Antibody variants against a CPXCG motif-containing cysteine-rich protein

The target is a CPXCG motif-containing cysteine-rich protein from Campylobacterales: MKEIYIQCPYCLQAISIFLEYKNFGFQTKIDNCKFCKKPIEVSYIVENNEIKTYSYNSIEENVKSI

The starting antibody Fv has a heavy chain (HC) and a light chain (LC), each numbered sequentially: VH: QVQLVQSGAEVKKPGASVKVSCKAFGYTLANDVIHWVRQAPGQGLEWVGWINFKFDLTNYAQKFQGRVTMTRDTSISTAYMELSRLRSDDTAVYYCARQITNLVRLDIWGQGTMVTVSS VL: DIQMTQSPSSVSASVGDRVTIACRASESIVDALNWYQQRPGKAPQLLIYAADNLRSGVPSRFSGSGSGTDFTLTINSLQPEDFATYYCQQTPTASYTFGGGTKLEIK

Co-folded model of the target and the binder:
Amino acid sequence: MKEIYIQCPYCLQAISIFLEYKNFGFQTKIDNCKFCKKPIEVSYIVENNEIKTYSYNSIEENVKSI
Amino acid sequence: QVQLVQSGAEVKKPGASVKVSCKAFGYTLANDVIHWVRQAPGQGLEWVGWINFKFDLTNYAQKFQGRVTMTRDTSISTAYMELSRLRSDDTAVYYCARQITNLVRLDIWGQGTMVTVSS
Amino acid sequence: DIQMTQSPSSVSASVGDRVTIACRASESIVDALNWYQQRPGKAPQLLIYAADNLRSGVPSRFSGSGSGTDFTLTINSLQPEDFATYYCQQTPTASYTFGGGTKLEIK
């Protein structure tokens, strides 16, 4: 497992995300912010048991439509 | 050229409310965060709060809880800050500032709006 | 909330001098610290983000350093336009609080 730090795209708190790196290729996971509980999608690429790159984004829609 | 333009100076009496606007030009405020920061005459910067435009989520500094409301209108790329129950120590220049989502910094600032609270 | 303490509150210096401004956080913020410059009568402007990254267009005479709780802004070879007030800002919490500022005045 590799620990990365991101800013939650919802509540702006800094949070830790843990990524598995034993599986080759493109990976995705959904992790909830530990502060606001909203879901974050993390995408990353594994090569040679290393995480080569990652990105993350929110997955909830704008609340104004409710 | 990206720019934040704020509404004009306001003079208010104690107990009143003020609503300051912040409009983006050259850029659509739909997915970013707008911060509000104030500065009393001769004093430092004081963070008031932010509004996340995409999710309509807000966070306010504790001293402003219950007195400040931050809103947005994405159709006109405009943020608003309303401060109620004004008192003389609310006299300050109020700035809006942009944070692009996931870029942890305030890269574009408005020109500031002077709010004077006097009896 | 994280408390940010800047020192000194003011400093007098001459064009060409080297100046160092300190910022201390009440708890570790790793590298989550920004620096802003505010010239008299103007809005603040971002100089440095994440402790040591210069914003595009900021002159190389500005540099930031530090991690954890202790951070510095250094200005090498001061220019007339550098006489301003400088603010640090913590970012790891959702409350983006500022230091008290350091006013840099011409001697």

All structures and binding effects here are computed estimates that no experiment has tested.

Our first parent is the starting design, whose position on the target is too uncertain to tell us what any residue touches. Does glutamate in place of HC Phe55, in CDR-H2, undermine whatever hold the parent has?

Prediction: Yes, it undermines it. An aromatic ring gives way to a negative charge, but the mutant has no reliable pose either, so we cannot trace the loss to a contact.

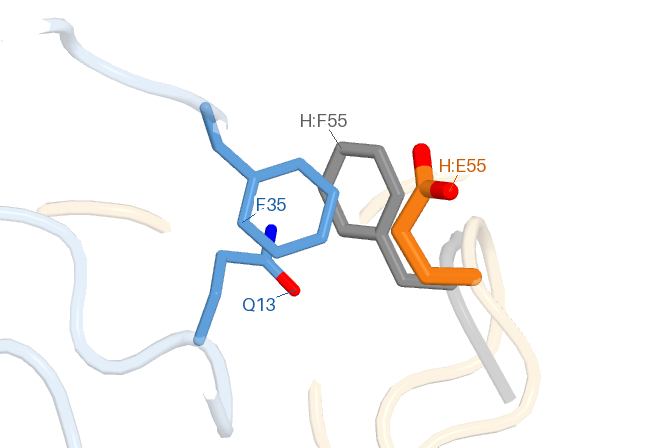
Glutamate (orange) in place of HC Phe55 (gray), with target Gln13 and Phe35 (blue) and the parent laid onto the mutant's pose. Dashes in these pictures mark polar contacts in a single prediction; the text follows the consensus of the predictions, so the two can differ.

Does the mutant with histidine in place of HC Gln99, in CDR-H3, bind the target less well than the parent?

Prediction: Yes, less well. Both side chains can form hydrogen bonds, though histidine is bulkier and less flexible. With neither design firmly placed, we cannot say whether that is the cause.

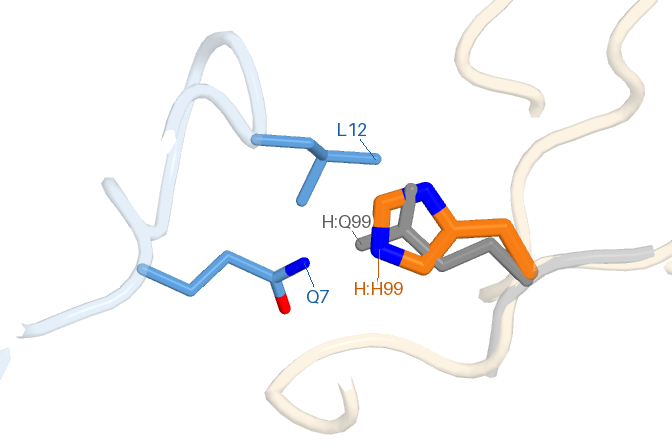
Histidine in place of HC Gln99, with target Gln7 and Leu12 and the parent overlaid on the mutant.

How would you summarise the binding consequence of proline in place of HC Leu57, in CDR-H2?

Prediction: Reduced binding. Proline restricts the backbone and removes its amide hydrogen, which might disturb the loop, although the modelled complex is too uncertain to confirm this.

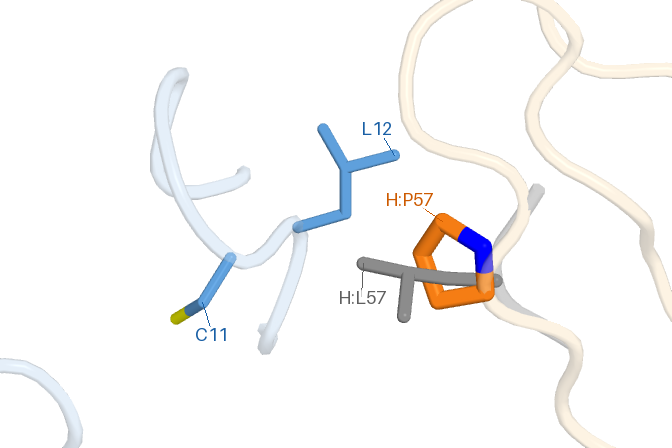
Proline in place of HC Leu57, with target Cys11 and Leu12 and the parent overlaid on the mutant.

What does tyrosine in place of HC Trp50, also in CDR-H2, do to the interaction with the target?

Prediction: It loosens the interaction. Tyrosine is still aromatic but offers less surface for packing. Where that surface would meet the target is unresolved.

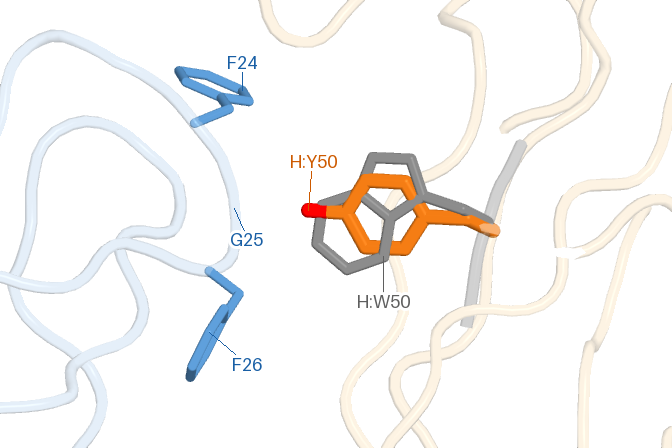
Tyrosine in place of HC Trp50, with target Phe24, Gly25 and Phe26 and the parent overlaid on the mutant.

True or false: leucine in place of HC Lys54, in the same loop, changes binding very little?

Prediction: False; binding deteriorates. The edit removes a positive charge and a hydrogen bond donor, but neither model reliably identifies a partner for them.

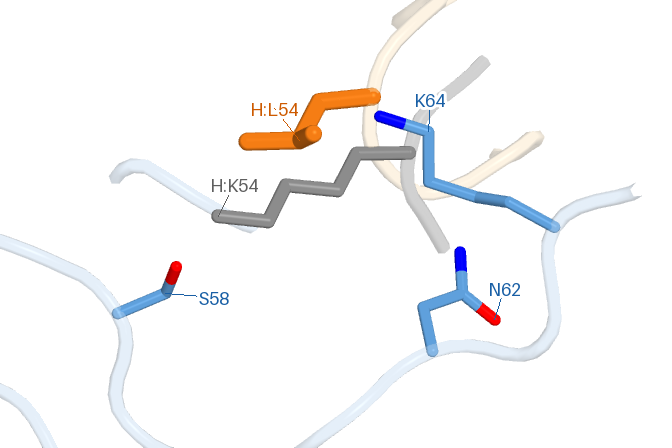
Leucine in place of HC Lys54, with target Ser58, Asn62 and Lys64.

Turn to CDR-L3. Does phenylalanine in place of LC Thr91 undermine the parent's hold on the target?

Prediction: Yes, it does. A large ring may be hard to fit where a small polar residue sits, though without a trustworthy pose that is a guess.

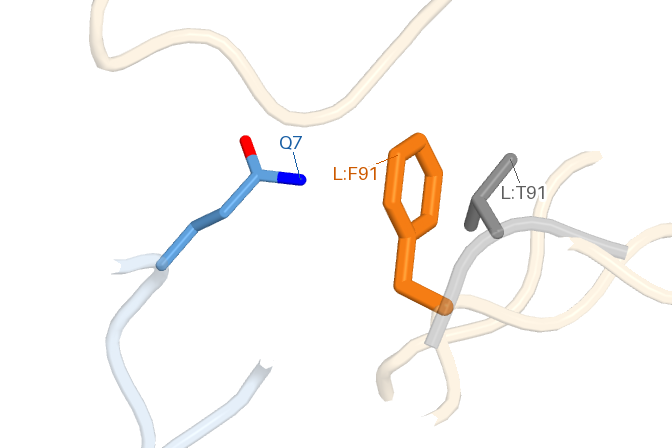
Phenylalanine in place of LC Thr91, with target Gln7.

With histidine in place of HC Asn102, in CDR-H3, does the mutant bind less well than the parent?

Prediction: Yes, less well. A compact amide becomes a larger ring, and there are no dependable contacts to explain the result.

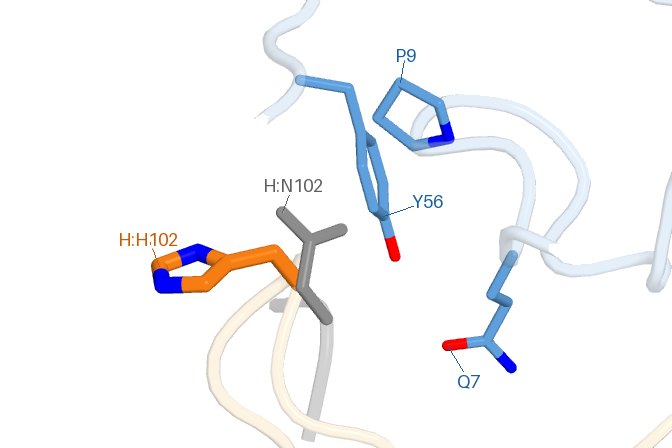
Histidine in place of HC Asn102, with target Gln7, Pro9 and Tyr56.

Back in CDR-H2, how would you sum up the effect of asparagine in place of HC Lys54?

Prediction: Reduced binding. Polar asparagine and nonpolar leucine both fall short, which suggests that lysine's reach or charge matters. The binder's placement remains unsettled.

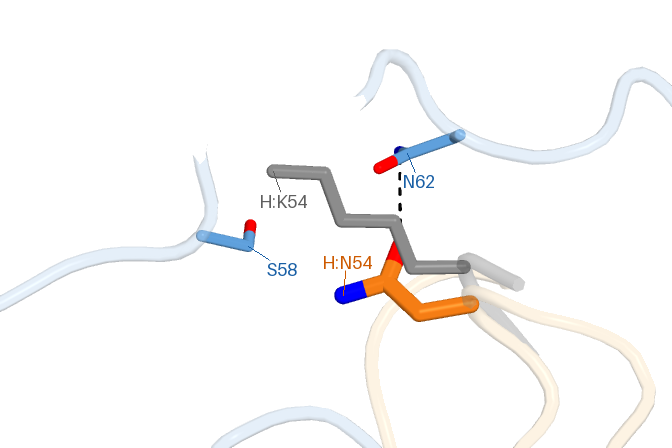
Asparagine in place of HC Lys54, with target Ser58 and Asn62.

Now combine tyrosine in place of HC Trp50, asparagine in place of HC Val104 in CDR-H3, and leucine in place of LC Thr93 in CDR-L3. What does this do to the interaction?

Prediction: It loosens the interaction, and no clear pose emerges. The tyrosine is unfavorable by itself, so we cannot tell whether its companions help or hurt. The starting design remains the parent.

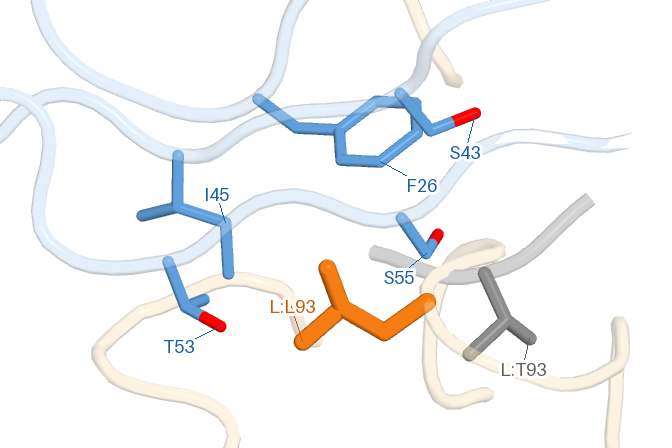
Leucine in place of LC Thr93, with target Phe26, Ser43, Ile45, Thr53 and Ser55 and the parent overlaid on the mutant.

LC Pro92, in CDR-L3, likewise has no contacts we can trust. True or false: tryptophan in place of LC Pro92 changes binding very little?

Prediction: False; binding improves greatly, and the model now settles on a pose. LC Trp92 rests against target Tyr5 and Ala14, both in strands, and forms a main-chain hydrogen bond with the backbone of that alanine. The broad ring probably covers this patch well, while losing proline may free the loop to pair with the strand. This mutant becomes the parent.

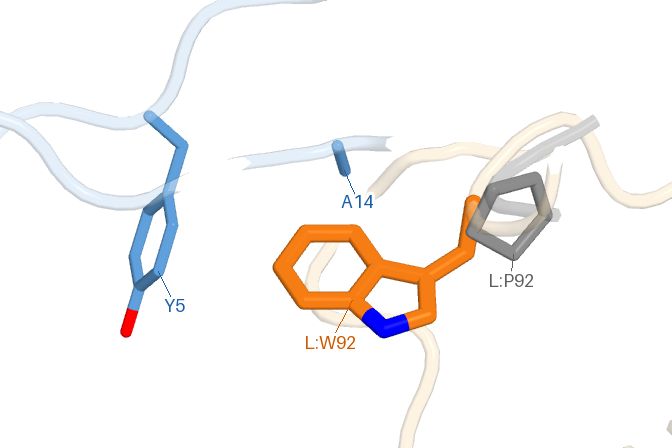
Tryptophan in place of LC Pro92, with target Tyr5 and Ala14.

Nearby, LC Ala94 lies against target Leu12 and Gln13, and its backbone hydrogen bonds to that glutamine. Does serine in place of LC Ala94 undermine what the parent does well?

Prediction: No, it keeps pace. Serine preserves those contacts and adds a hydrogen bond to target Gln13. The new bond may only repay the cost of taking a hydroxyl out of water. We keep alanine.

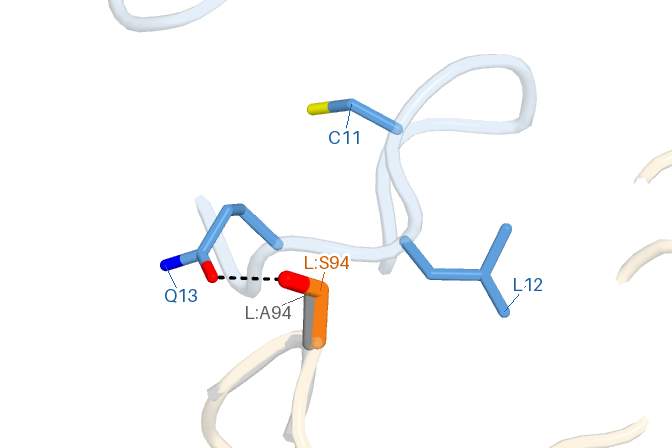
Serine in place of LC Ala94, with target Cys11, Leu12 and Gln13.

LC Tyr96, also in CDR-L3, hydrogen bonds to target Gln7. Does the mutant with phenylalanine in place of LC Tyr96 bind less well than the parent?

Prediction: No, it binds better. The bond goes with the hydroxyl, and the ring now packs against target Leu12. A wholly nonpolar ring seems to suit that leucine well enough to outweigh the lost bond. We carry LC Phe96 forward.

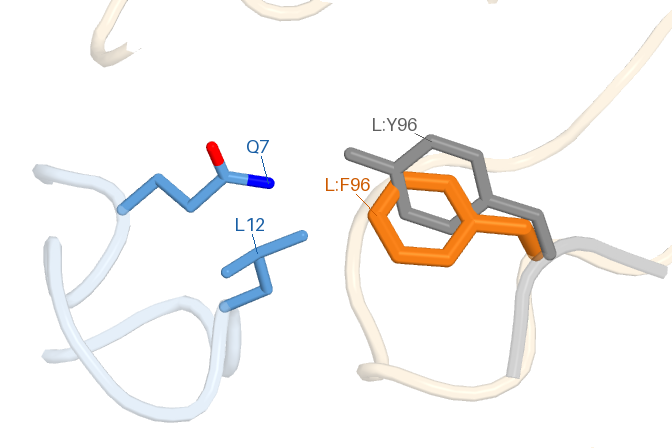
Phenylalanine in place of LC Tyr96, with target Gln7 and Leu12.

In CDR-H2, HC Trp50 rests on target Cys11 and Leu12, while HC Phe53 makes no consistent contact. In CDR-H3, HC Thr101 just grazes target Pro9. What is the binding consequence of combining tyrosine in place of HC Trp50, leucine in place of HC Phe53 and valine in place of HC Thr101?

Prediction: Essentially unaltered binding. HC Tyr50 still meets target Leu12 and hydrogen bonds to the backbone of target Cys11. HC Val101 packs against target Pro9, HC Leu53 finds no regular partner, and the unedited HC Phe55 gains contact with target Glu60. Gains and losses may cancel, and the parent stays.

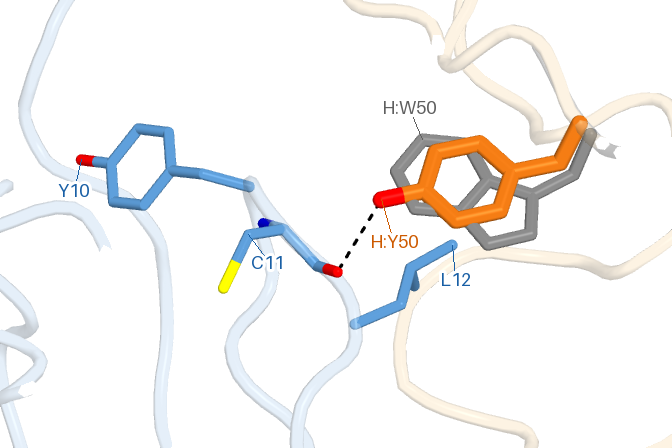
Tyrosine in place of HC Trp50, with target Tyr10, Cys11 and Leu12.

HC Thr101 therefore still grazes target Pro9. LC Ala32, in CDR-L1, has no lasting contact, and LC Thr93 only brushes target Leu12 and Gln13. What happens to the interaction with isoleucine in place of HC Thr101, phenylalanine in place of LC Ala32 and serine in place of LC Thr93?

Prediction: It tightens. HC Ile101 packs against target Pro9, and LC Phe32 joins LC Trp92 on target Tyr5 and Ala14. LC Ser93 touches as lightly as the threonine it replaces. Added nonpolar packing is a plausible reason, but no single edit can take the credit. All three pass into the new parent.

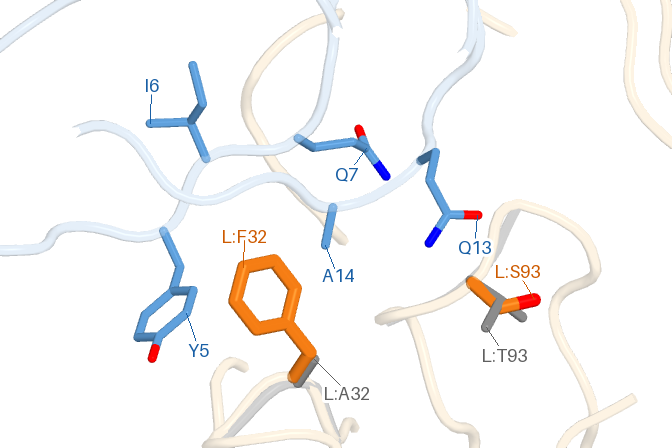
Phenylalanine in place of LC Ala32 and serine in place of LC Thr93, with target Tyr5, Ile6, Gln7, Gln13 and Ala14.

In this parent, HC Asn52 in CDR-H2 hydrogen bonds to the backbone of target Pro9 and Tyr10, and HC Ile101 sits on that proline. LC Trp92 keeps its contacts with target Tyr5 and Ala14, and its backbone also bonds to target Gln13. True or false: arginine in place of HC Asn52, histidine in place of HC Ile101 and proline in place of LC Trp92 together change binding very little?

Prediction: False; binding deteriorates sharply, and the binder can no longer be placed reliably. Proline is the natural suspect, given the large effect of replacing it earlier, but either HC edit could add to the damage. None is kept.

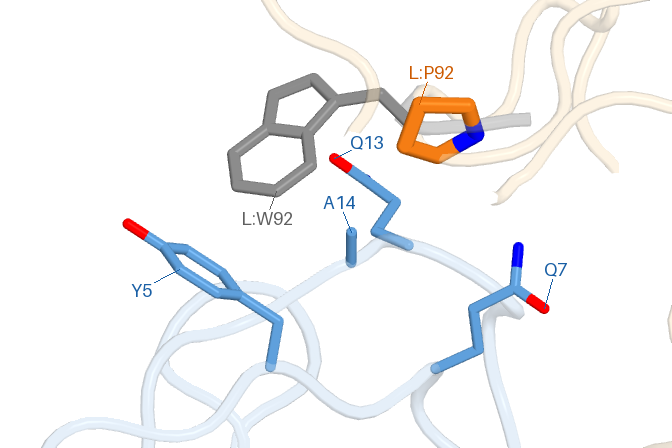
Proline in place of LC Trp92, with target Tyr5, Gln7, Gln13 and Ala14.

Consider that LC position alone, with its contacts to target Tyr5, Gln13 and Ala14. Does phenylalanine in place of LC Trp92 undermine what the parent does well?

Prediction: No, it keeps pace. LC Phe92 covers target Tyr5 and Ala14 and retains the hydrogen bonds from its backbone. A single aromatic ring appears to be enough, at least with LC Phe32 alongside. The parent keeps tryptophan.

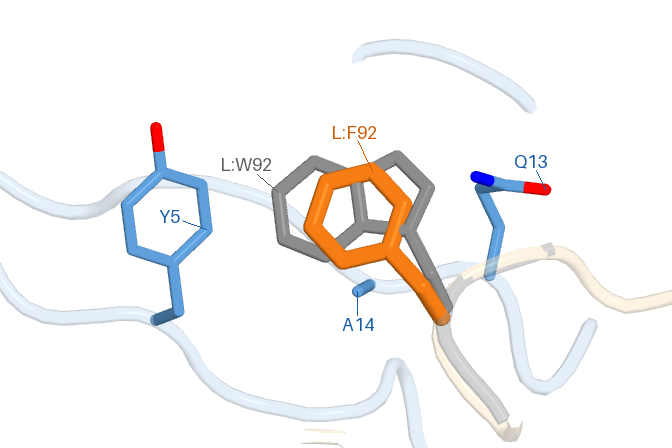
Phenylalanine in place of LC Trp92, with target Tyr5, Gln13 and Ala14.

Recall that HC Asn52 and HC Ile101 hold the target loop around Pro9, while LC Trp92 covers target Tyr5 and Ala14. With tyrosine in place of HC Asn52, methionine in place of HC Ile101 and leucine in place of LC Trp92, does the mutant bind less well?

Prediction: Yes, far less well. LC Leu92 keeps the packing and backbone bond with target Ala14 but loses target Tyr5 and Gln13. HC Tyr52 lies against target Pro9, Tyr10 and Leu12, retaining the bond to the proline's backbone but not the tyrosine's. HC Met101 still meets target Pro9, while HC Leu57 loses target Tyr10. The missing LC ring, crowding in CDR-H2, or both could be responsible. The parent stands.

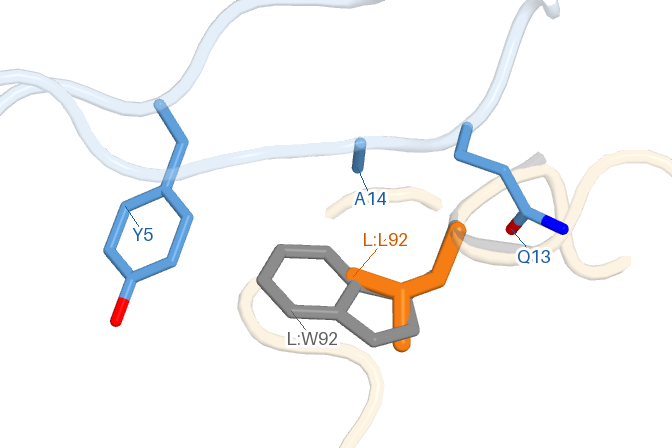
Leucine in place of LC Trp92, with target Tyr5, Gln13 and Ala14.

In the parent, HC Leu57 rests on target Tyr10, HC Ile101 sits on target Pro9, and LC Ser93 skims target Leu12 and Gln13. How would you summarise the joint effect of tryptophan in place of HC Leu57, valine in place of HC Ile101 and arginine in place of LC Ser93?

Prediction: Binding is about unaltered. HC Trp57 spreads over target Tyr10, Cys11, Cys36 and Lys38, and HC Val101 stays on target Pro9. LC Arg93 reaches target Phe35 and bonds to the backbone of target Ala14, but LC Trp92 loses its bond to target Gln13. That loss, or the cost of ordering larger side chains, may offset the wider contact. These edits are left behind.

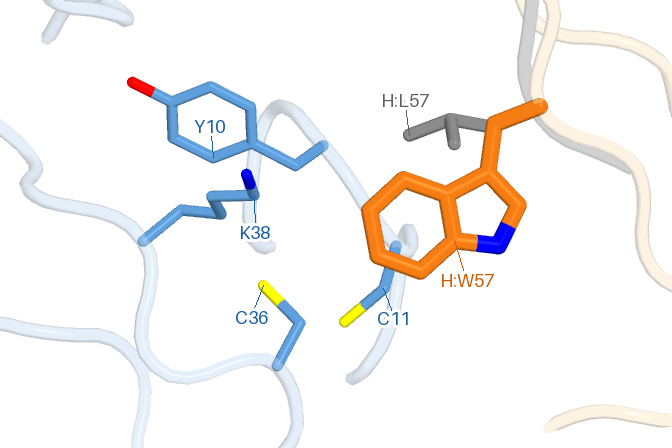
Tryptophan in place of HC Leu57, with target Tyr10, Cys11, Cys36 and Lys38.

The best design overall carries HC Ile101 with LC Phe32, Trp92, Ser93 and Phe96. It has a confidently modelled interface and is predicted to bind far better than the start.

Its sequence is: VH: QVQLVQSGAEVKKPGASVKVSCKAFGYTLANDVIHWVRQAPGQGLEWVGWINFKFDLTNYAQKFQGRVTMTRDTSISTAYMELSRLRSDDTAVYYCARQIINLVRLDIWGQGTMVTVSS VL: DIQMTQSPSSVSASVGDRVTIACRASESIVDFLNWYQQRPGKAPQLLIYAADNLRSGVPSRFSGSGSGTDFTLTINSLQPEDFATYYCQQTWSASFTFGGGTKLEIK

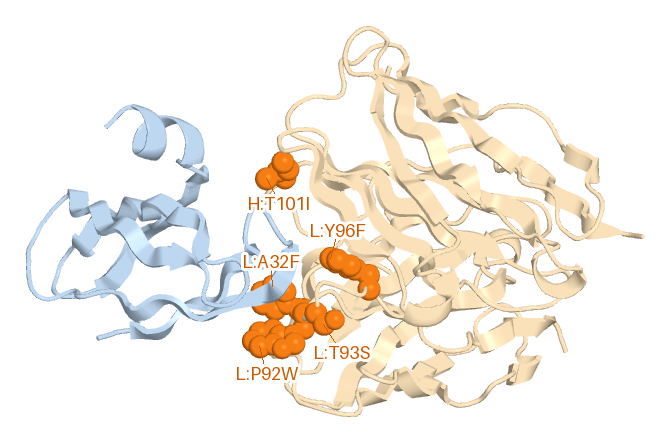
The whole final complex, with the target pale blue, the binder pale orange and the side chains that differ from the start as orange spheres.

So what does this target want from a binder? Above all, the predictions favor an aromatic residue at LC 92, tryptophan or phenylalanine, covering target Tyr5 and Ala14 while its backbone pairs with the target strand. They also favor phenylalanine over tyrosine at LC 96, where it joins HC Val33, HC Trp50 and LC Ala94 around target Leu12. A further ring at LC 32 and a nonpolar isoleucine at HC 101 are favored as a set with LC Ser93.

Around this packing, the predictions favor keeping the polar HC residues that hydrogen bond in the final model: Asn52 to the backbone of target Pro9 and Tyr10, Lys54 to target Ser58, Gln99 to target Gln7, and Asn102 to the backbone of target Tyr56. They also favor hydrophobic side chains at HC 55 and 57, against target Tyr10.

They disfavor proline at LC 92 and the combinations that put a bulky residue at HC 52. On the weaker evidence of the poorly placed starting design, they also disfavor glutamate at HC 55, proline at HC 57, histidine at HC 99 or 102, and phenylalanine at LC 91. An extra hydrogen bond or a wider footprint need not improve predicted binding, which appears to depend more on well-fitted packing over target Tyr5, Pro9, Leu12 and Ala14.